# Fitting an antibody to a DUF4224 domain

The DUF4224 domain-containing protein from Betaproteobacteria poses a problem of mixed chemistry. Acidic and basic side chains lie among hydrophobic ones, on helices joined by loops, and a binder must cover the oily parts without leaving polar groups buried and unpaired. All structures and binding effects described here were computed, and none was measured.

Target sequence: MNPTLTASELEAITGYRTPSRQLQTLHDRGFTRAYRNRLGEVVLERPHYDAVCRGEYARTNQTRPTVNTTFLRRAA

Starting antibody Fv: VH: EVQLVESGGGLVQPGGSLRLSCAASGFTFSTYIQHWVRQAPGKGLEWVASILSYSGYTSYADSVKGRFTISADTSKNTAYLQMNSLRAEDTAVYYCARLLRTPSSDSDIVHYPYYWGQGTLVTVSS VL: DIQMTQSPSSLSASVGDRVTITCRASQSIDPFLAWYQQKPGKAPKLLIYSASNLQSGVPSRFSGSRSGTDFTLTISSLQPEDFATYYCQQYPGAGFALTFGQGTKVEIK

Predicted starting complex, target first:
């Protein structure tokens, strides 16, 4: 299993090809550890992806430290 | 042309097992995601499971986790759904659907035309 | 998870009427919403993808639109063959789940 999501997986889950739109979409959906590397490619670690999808990773207003975040489902 | 054909449905007792297949033909390029979606009689559409073609990563609806397993065999261009510990509420028509990987285009938005099979009926009767 | 709230659950209309069906997403899904038509005993047929794009072979009386998290399917002049159930569907979702609205049954008076 790849430690990070592949380019094709990122396109599939974000609906965009452009790294900046991919990253913004991921951040908006609570994937706060997603980032762009030196090549401008989006990096999303699979353990982080899995935790967010299970509702185990907290979204936080803090940008530091990156530990102990909780994702909340918002009421409409 | 492009066709998805589900098979393997039938009548099974509660607690039983069944394996569905989704054979694809007419495809000349890769699939992003393969899905199983079901529809109970007189009810709406319910997503069941997905598998990503490039990584083999799988995801399941809470209602089937631990009981159903999605898999794919790229050499046979076929996806499978292994259904164990079947319950009456699993009775439904099961559809497979595929999101194909389209070639790059001028658009930033990835186009997602889905292809669907015609469905296979699973009846779980006590 | 993303919830799709579709309304109405059913409606009756006459041939020639303008029909609108709405779906609301519980959070932003950008334009990634599809509309399907399903007739009894048949698989869902794609009508609209990416909120407003008409699928090839679908009559131009069908159109889709988006306003924020509200999406609308419009049939400009209802025809007898449009008697069916219509579903909205979010794609792709977090965790690759597909989320469907509960459906709208359109009945011809």
């Amino acid at each position: 299993m790849n430690p990070t999501l592949t380019a094709s997986e990122l396109e599939a889950i974000t609906g965009y090809r452009t790294p900046s739109r991919q990253l913004q979409t991921l951040h908006d959906r609570g994937f706060t550890r997603a980032y762009r590397n030196r090549l401008g490619e989006v990096v999303l670690e699979r353990p982080h992806y899995d935790a967010v999808c299970r509702g185990e990773y907290a979204r936080t207003n803090q940008t530091r430290p990156t530990v102990n975040t909780t994702f909340l489902r918002r009421a409409a | 042309e492009v066709q998805l054909v589900e098979s393997g449905g039938g009548l099974v007792q509660p607690g039983g097992s069944l394996r569905l297949s989704c054979a694809a033909s007419g495809f000349t390029f890769s699939t992003y995601i393969q899905h199983w979606v079901r529809q109970a009689p007189g009810k709406g559409l319910e997503w069941v499971a997905s598998i990503l073609s490039y990584s083999g990563y799988t995801s399941y609806a809470d209602s089937v986790k631990g009981r159903f397993t999605i898999s794919a065999d790229t050499s046979k261009n076929t996806a499978y759904l292994q259904m164990n510990s079947l319950r009456a509420e699993d009775t439904a028509v099961y559809y497979c659907a595929r999101l194909l990987r389209t070639p790059s285009s001028d658009s930033d938005i990835v186009h997602y035309p889905y292809y669907w099979g015609q469905g296979t009926l699973v009846t779980v009767s006590s | 998870d993303i919830q799709m709230t579709q309304s109405p659950s059913s409606l009756s209309a006459s041939v020639g009427d303008r029909v609108t069906i709405t779906c609301r997403a519980s959070q932003s899904i950008d334009p990634f919403l599809a509309w399907y038509q399903q007739k009894p005993g048949k698989a869902p047929k794609l009508l609209i993808y990416s909120a407003s794009n008409l699928q090839s072979g679908v009559p131009s009386r069908f159109s889709g639109s988006r306003s924020g998290t509200d999406f609308t399917l419009t049939i400009s002049s209802l025809q007898p063959e449009d008697f069916a159930t219509y579903y909205c569907q979010q794609y792709p979702g977090a965790g690759f789940a597909l989320t469907f609205g509960q459906g709208t049954k359109v009945e011809i008076k």

Numbering is sequential along each chain and follows no antibody scheme. Binder residues carry the label VH or VL, and unlabelled residues belong to the target. Each design was made from, and compared with, the best one so far, called the current lead.

## Around the Gly15–Thr18 loop

The first swap, VL P31H, replaced a CDR-L1 proline that only grazed Tyr16. With histidine there, the binder was predicted to bind less strongly. No reliable pose emerged, but the proline may have helped to shape its own loop.

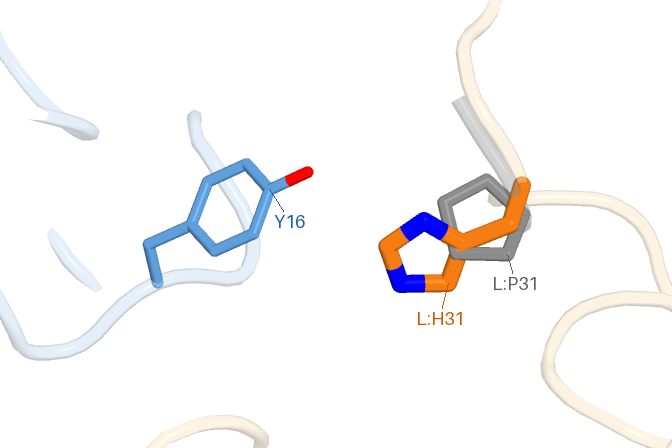
VL P31H beside Tyr16, with the old side chain gray, the new one orange and target residues blue. Dashes in these pictures mark polar contacts in a single prediction; the discussion ignores those that don't recur across predictions.

VH Y112F altered a CDR-H3 tyrosine that lay against Ala12 and Gly15 and hydrogen-bonded to the backbone of Glu11 and Ala12. Afterwards, the modelled grip was about as tight as the current lead's, which stayed in place. The pose was uncertain, though the tie suggested that the hydroxyl added little.

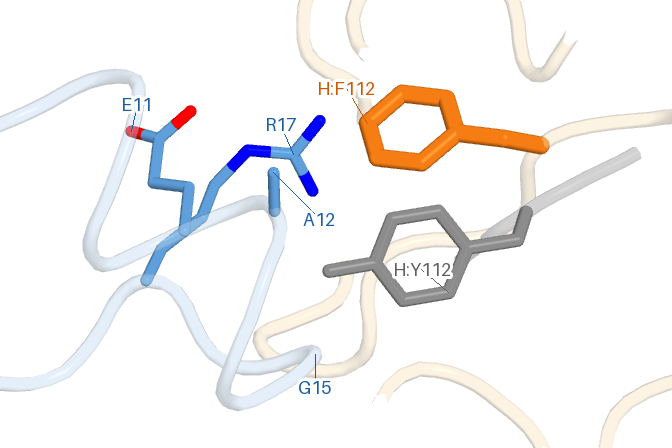
VH Y112F with Glu11, Ala12, Gly15 and Arg17.

VH T102Y + D108I changed two more CDR-H3 residues. VH Thr102 brushed Arg17, while VH Asp108 packed against Tyr16 and Thr18, hydrogen-bonded to Arg17 and Thr18, and formed a salt bridge with Arg21. Predicted affinity decreased. The geometry was unresolved, but isoleucine cannot replace a carboxylate's polar bonds, a plausible cost that could not be separated from the other swap.

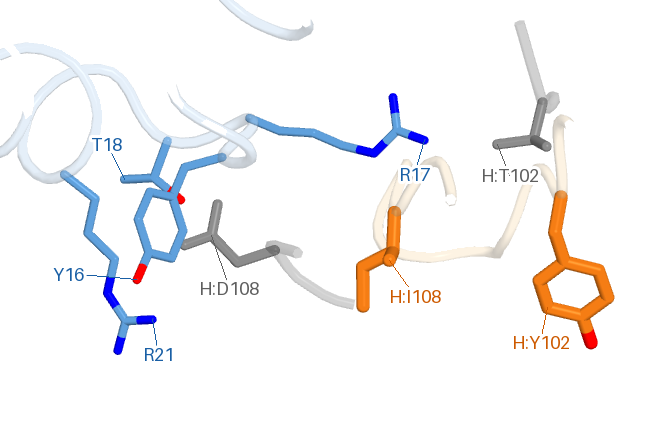
VH T102Y + D108I on the earlier pose, with Tyr16, Arg17, Thr18 and Arg21.

In VH R101Q + S104T, the arginine had no steady contact and the serine just reached Arg17. So edited, the binder was expected to bind about as strongly, and the current lead was retained. The placement was doubtful, but such peripheral residues probably had little to lose.

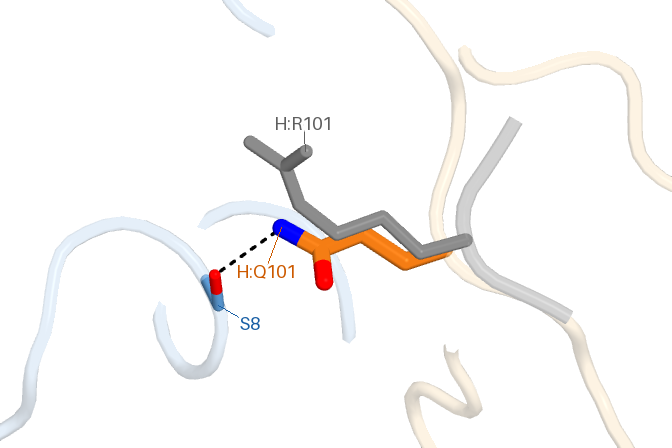
VH R101Q near Ser8.

## The helical surfaces near Tyr49 and Arg29

VH Y57L + VL P92Y changed both chains. VH Tyr57, in CDR-H2, rested on Tyr49 and Asp50 and hydrogen-bonded to the latter; VL Pro92, in CDR-L3, touched Ile13. The pair held the target far more tightly in the prediction and became the current lead.

The pose shifted. VH Leu57 packed against Leu5, Glu9 and Tyr49, while VL Tyr92 reached Thr25, Asp28 and Arg29, hydrogen-bonding to Asp28 and, through backbone, to Arg29. VH His111 gained a bond to the Ala12 backbone, and VH Tyr32 let go of Ser8 and Glu11. Leucine plausibly suited the largely hydrophobic patch, and tyrosine offered a charged helix both a broad ring and a hydroxyl. Neither swap was tested alone.

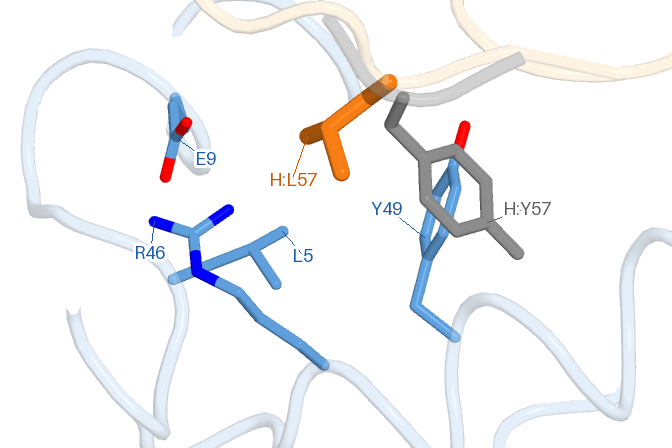
VH Y57L with Leu5, Glu9, Arg46 and Tyr49, the earlier binder overlaid on the variant's pose.

VH S55N + VL Y92F + VL G95Y came next. VH Ser55 hydrogen-bonded to Glu9, VL Tyr92 to Asp28, and VL Gly95, through backbone, to Tyr49. Computed affinity fell sharply. The pose moved and all three bonds disappeared: VL Phe92 kept only Arg29, VL Tyr95 packed on Ile13 and Tyr49, and VH Asn55 made only glancing contacts. Added ring surface apparently did not repay the lost polar pairing.

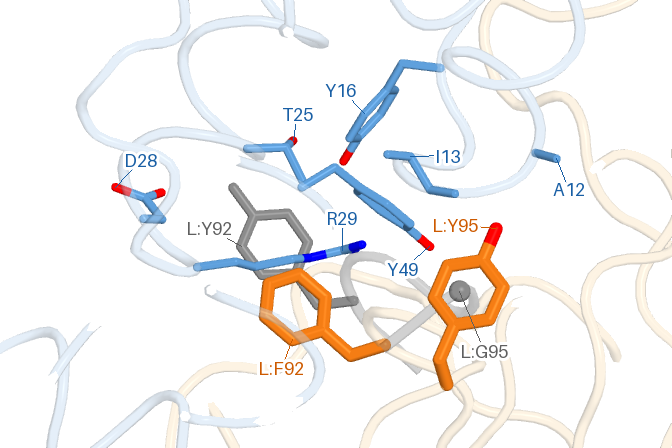
VL Y92F + G95Y with Ala12, Ile13, Tyr16, Thr25, Asp28, Arg29 and Tyr49.

## Tyr16 and the Glu9–Ile13 stretch

VH I109L + VL D30M altered two neighbours of Tyr16: the isoleucine packed against it and the aspartate hydrogen-bonded to it. With these swaps, the binder was predicted to bind much less strongly. It had no dependable pose. Methionine is a poor hydrogen-bond partner, though leucine's different branching could also have mattered.

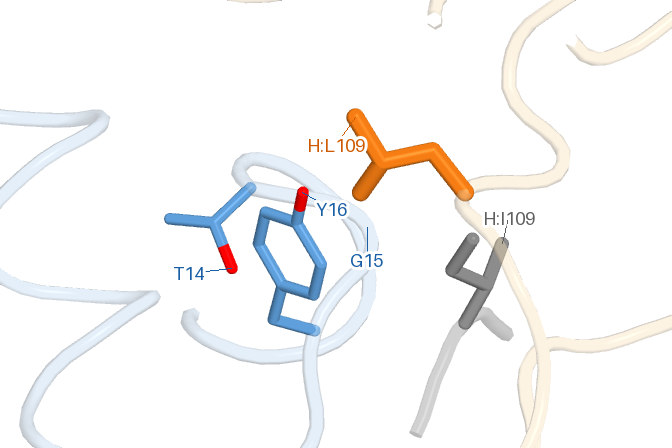
VH I109L on the earlier pose, with Thr14, Gly15 and Tyr16.

VH L57H + VL Y92S revisited the leucine on Leu5, Glu9 and Tyr49 and the tyrosine on Thr25, Asp28 and Arg29. The modelled hold became far looser, with no settled arrangement. Histidine is more polar than leucine, and serine has a hydroxyl without tyrosine's reach, so both patches may have suffered.

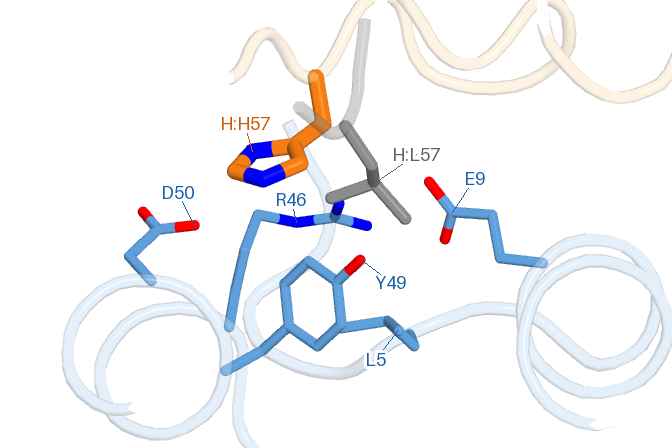
VH L57H with Leu5, Glu9, Arg46, Tyr49 and Asp50.

VH L52H replaced a CDR-H2 leucine lying against Glu9 and Ala12. Predicted affinity dropped steeply. The histidine still touched Glu9 but no longer Ala12. A flat, polar ring was probably a poor substitute for leucine here, even with an acid nearby.

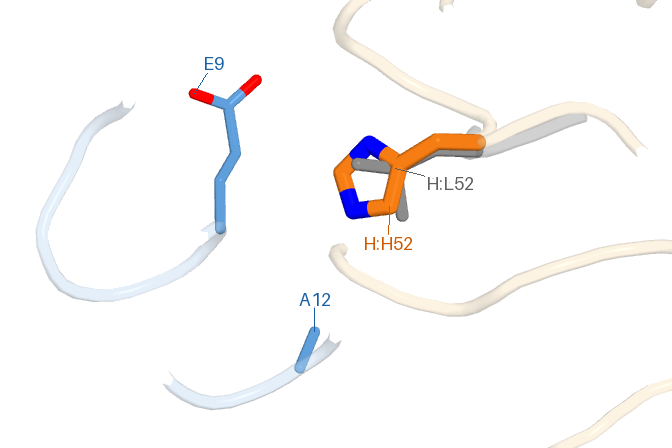
VH L52H with Glu9 and Ala12, the earlier binder overlaid on the variant's pose.

VH L57S + VH I109P + VL A94S involved the leucine on the Leu5 patch, the isoleucine on Tyr16, and an alanine whose backbone bonded to that of Ile13. This binder was expected to bind far less strongly, and could not be placed with confidence. Smaller side chains may have uncovered both packing sites, and proline may have distorted CDR-H3.

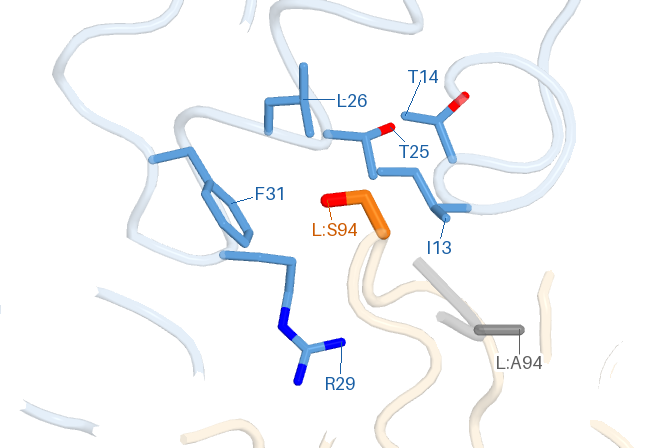
VL A94S on the earlier pose, with Ile13, Thr14, Thr25, Leu26, Arg29 and Phe31.

VH L52K + VH L57V + VL D30V changed the leucine on Glu9 and Ala12, the leucine on the Leu5 patch, and the aspartate bonded to Tyr16. The computed grip was much looser than the current lead's, and the pose unclear. Lysine might have paired with Glu9, but any such benefit was presumably outweighed by poorer packing or the loss of the aspartate.

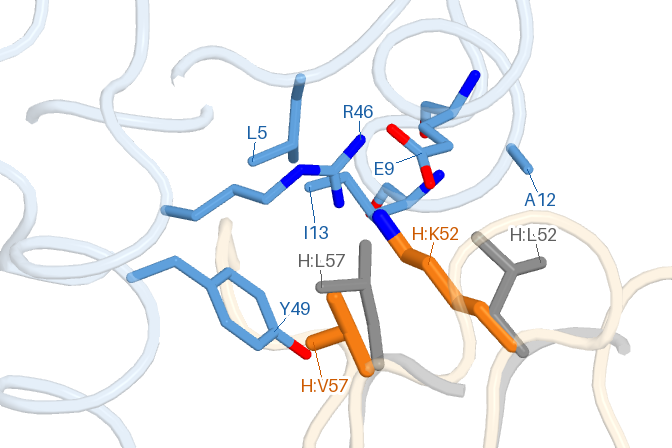
VH L52K + L57V on the earlier pose, with Leu5, Glu9, Ala12, Ile13, Arg46 and Tyr49.

VH P103D + VL G93E introduced two acids. The proline skimmed Arg17, and the glycine lay lightly against Ile13, Thr14, Thr25 and Arg29. Predicted affinity decreased greatly, despite the nearby arginines. No trustworthy pose was available to explain this. Proline and glycine both influence loop shape, and the glycine's position may have had no room for a side chain.

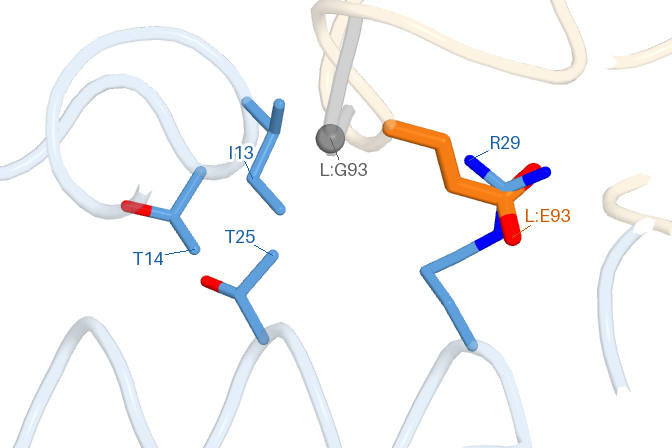
VL G93E on the earlier pose, with Ile13, Thr14, Thr25 and Arg29.

VH L52I + VL F32P + VL Y92K replaced the leucine on Glu9 and Ala12, a phenylalanine covering Gly15 and Tyr16, and the tyrosine bonded to Asp28. The resulting binder was modelled as binding much less strongly. VH Ile52 packed on Glu9 and Ile13, but neither VL Pro32 nor VL Lys92 kept steady contact, and VL Ala94 lost its backbone bond to Ile13. Removing two aromatic rings was the likeliest cost.

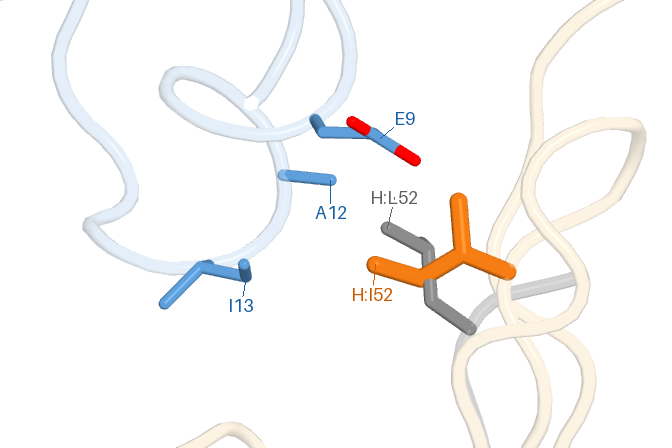
VH L52I with Glu9, Ala12 and Ile13.

In VH V110S + VH H111Y + VL D30I, the valine packed on Gly15 and Arg17, the histidine touched Gly15 and bonded to the Ala12 backbone, and the aspartate bonded to Tyr16. The predicted hold loosened greatly. VH Ser110 added hydrogen bonds to the backbone of Glu11 and Gly15, and VH Tyr111 kept the Ala12 bond, but VL Ile30 scarcely reached Tyr16. New hydrogen bonds may gain little when their partners must first shed water, perhaps too little to offset the valine and aspartate.

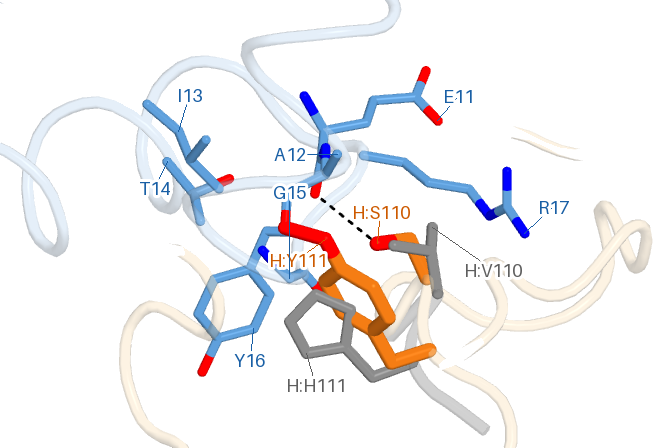
VH V110S + H111Y with the target stretch from Glu11 to Arg17.

## From Phe31 and Cys53 back to Gly15

VL F96V shrank a CDR-L3 residue that contacted Ile13, Arg29, Phe31 and Tyr49. Predicted affinity increased, and this design became the current lead. The valine kept only Arg29 and Phe31. Elsewhere, VH Leu52 moved from Ala12 to Ile13, VH Thr31 reached Ser8, VH Arg101 reached Glu11, and VH Ser55 released Glu9. The smaller side chain may have let the rest of the binder settle more closely.

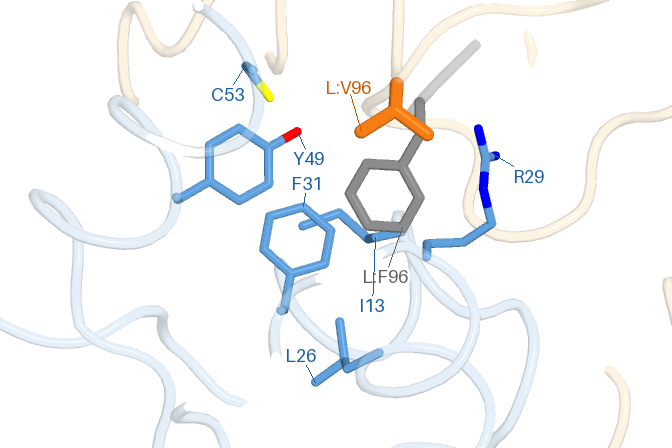
VL F96V with Ile13, Leu26, Arg29, Phe31, Tyr49 and Cys53.

VH I33L + L57F + S59R changed residues resting, respectively, on Ile13, on Leu5 and Tyr49, and on Cys53. With them, the binder was expected to bind far less strongly. VH Phe57 added contacts with Arg46 and Asp50, and VH Arg59 bonded to the Cys53 backbone, but VH Leu33 left Ile13 and VH Arg101 left Glu11. Extra bulk at the edge may have disturbed the central fit.

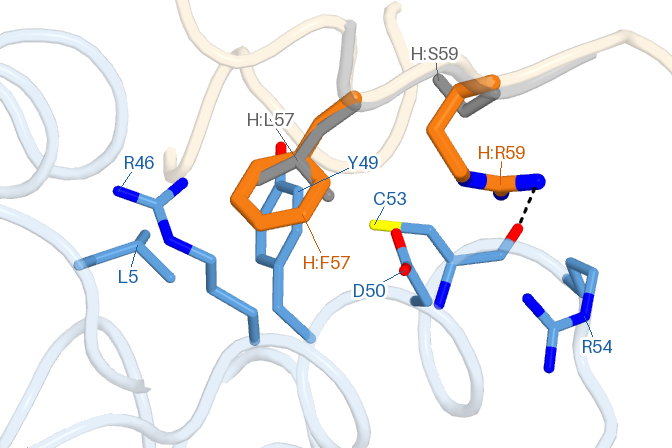
VH L57F + S59R with Leu5, Arg46, Tyr49, Asp50, Cys53 and Arg54.

VH Q34M + VH V110L + VL A97S combined three swaps. The glutamine had no steady contact, the valine packed on Glu11, Gly15 and Arg17 with a backbone bond to Gly15, and the alanine grazed Arg29. The modelled grip tightened, making this the current lead.

VH Leu110 preserved the valine's contacts, VL Ser97 hydrogen-bonded to Arg29, and VH Met34 remained away from the target. VH Ile33 gained Ala12, while VH His111 lost its contacts and VH Arg101 approached the like-charged Arg17. The serine's bond and the larger leucine were both plausible contributors, but no swap was isolated.

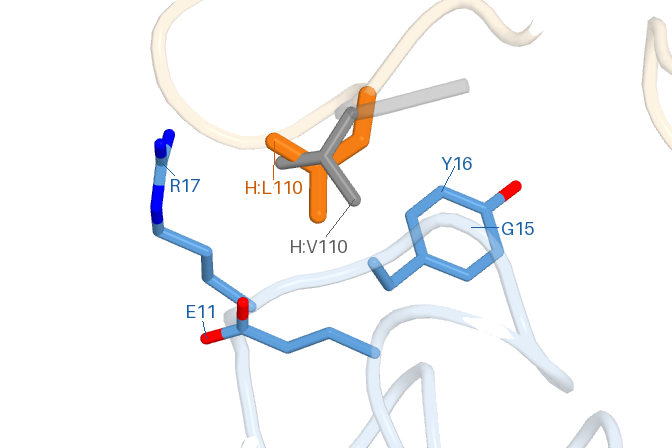
VH V110L with Glu11, Gly15, Tyr16 and Arg17.

VH Y112R + VL F32W replaced the tyrosine over Glu11, Ala12 and Gly15 and the phenylalanine over Gly15 and Tyr16. Computed affinity fell a long way. The pose shifted, VH Arg112 found no steady partner, and VL Trp32 hydrogen-bonded to Tyr16 but left Gly15. Given the earlier tie with phenylalanine, VH position 112 probably needed a ring, although the tryptophan could have shared the blame.

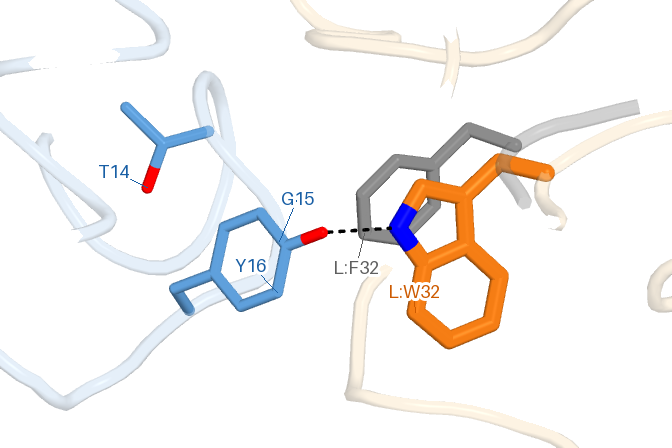
VL F32W with Thr14, Gly15 and Tyr16.

## What this target wants

The best design carried VH Q34M + Y57L + V110L and VL P92Y + F96V + A97S. It had a confidently modelled interface and was predicted to bind far more strongly than the starting antibody.

Its sequence: VH: EVQLVESGGGLVQPGGSLRLSCAASGFTFSTYIMHWVRQAPGKGLEWVASILSYSGLTSYADSVKGRFTISADTSKNTAYLQMNSLRAEDTAVYYCARLLRTPSSDSDILHYPYYWGQGTLVTVSS VL: DIQMTQSPSSLSASVGDRVTITCRASQSIDPFLAWYQQKPGKAPKLLIYSASNLQSGVPSRFSGSRSGTDFTLTISSLQPEDFATYYCQQYYGAGVSLTFGQGTKVEIK

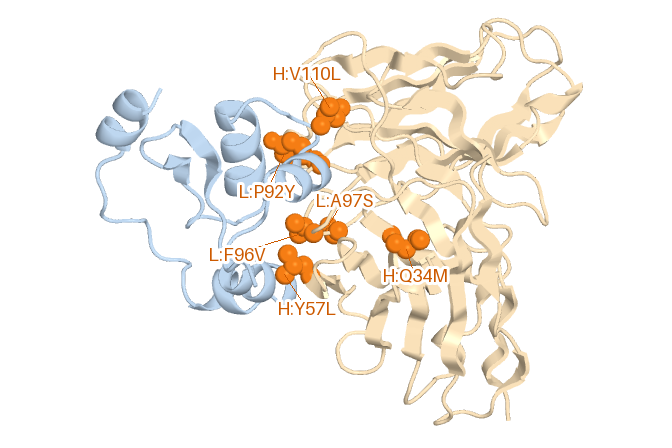
The final complex, with the target pale blue, the binder pale orange and side chains that differ from the start as orange spheres.

The predictions favored moderate aliphatic side chains on the hydrophobic patches: VH Ile33 and VH Leu52 on Ile13, VH Leu57 on Leu5 and Tyr49, and VL Val96 by Phe31. Along the Gly15–Thr18 loop they favored VH Ile109 and VH Leu110, flanked by rings at VH 112 and VL 32.

Polar groups did best with a well-placed partner: VH Asp108 with Thr18 and Arg21, VL Asp30 with Tyr16, VL Tyr92 with Asp28, and VL Ser97 with Arg29. VL Gly93, VL Ala94 and VL Gly95 supplied backbone bonds and appeared best left unchanged.

Most of these preferences were inferred from combined swaps, with the clearest evidence coming from single swaps at VH 52, VH 112, VL 31 and VL 96. The predictions argued against replacing the CDR-H2 leucines with polar residues, trading paired aspartates for hydrophobic ones, disturbing the proline at VL 31, and adding bulk or charge simply because a possible partner lay nearby.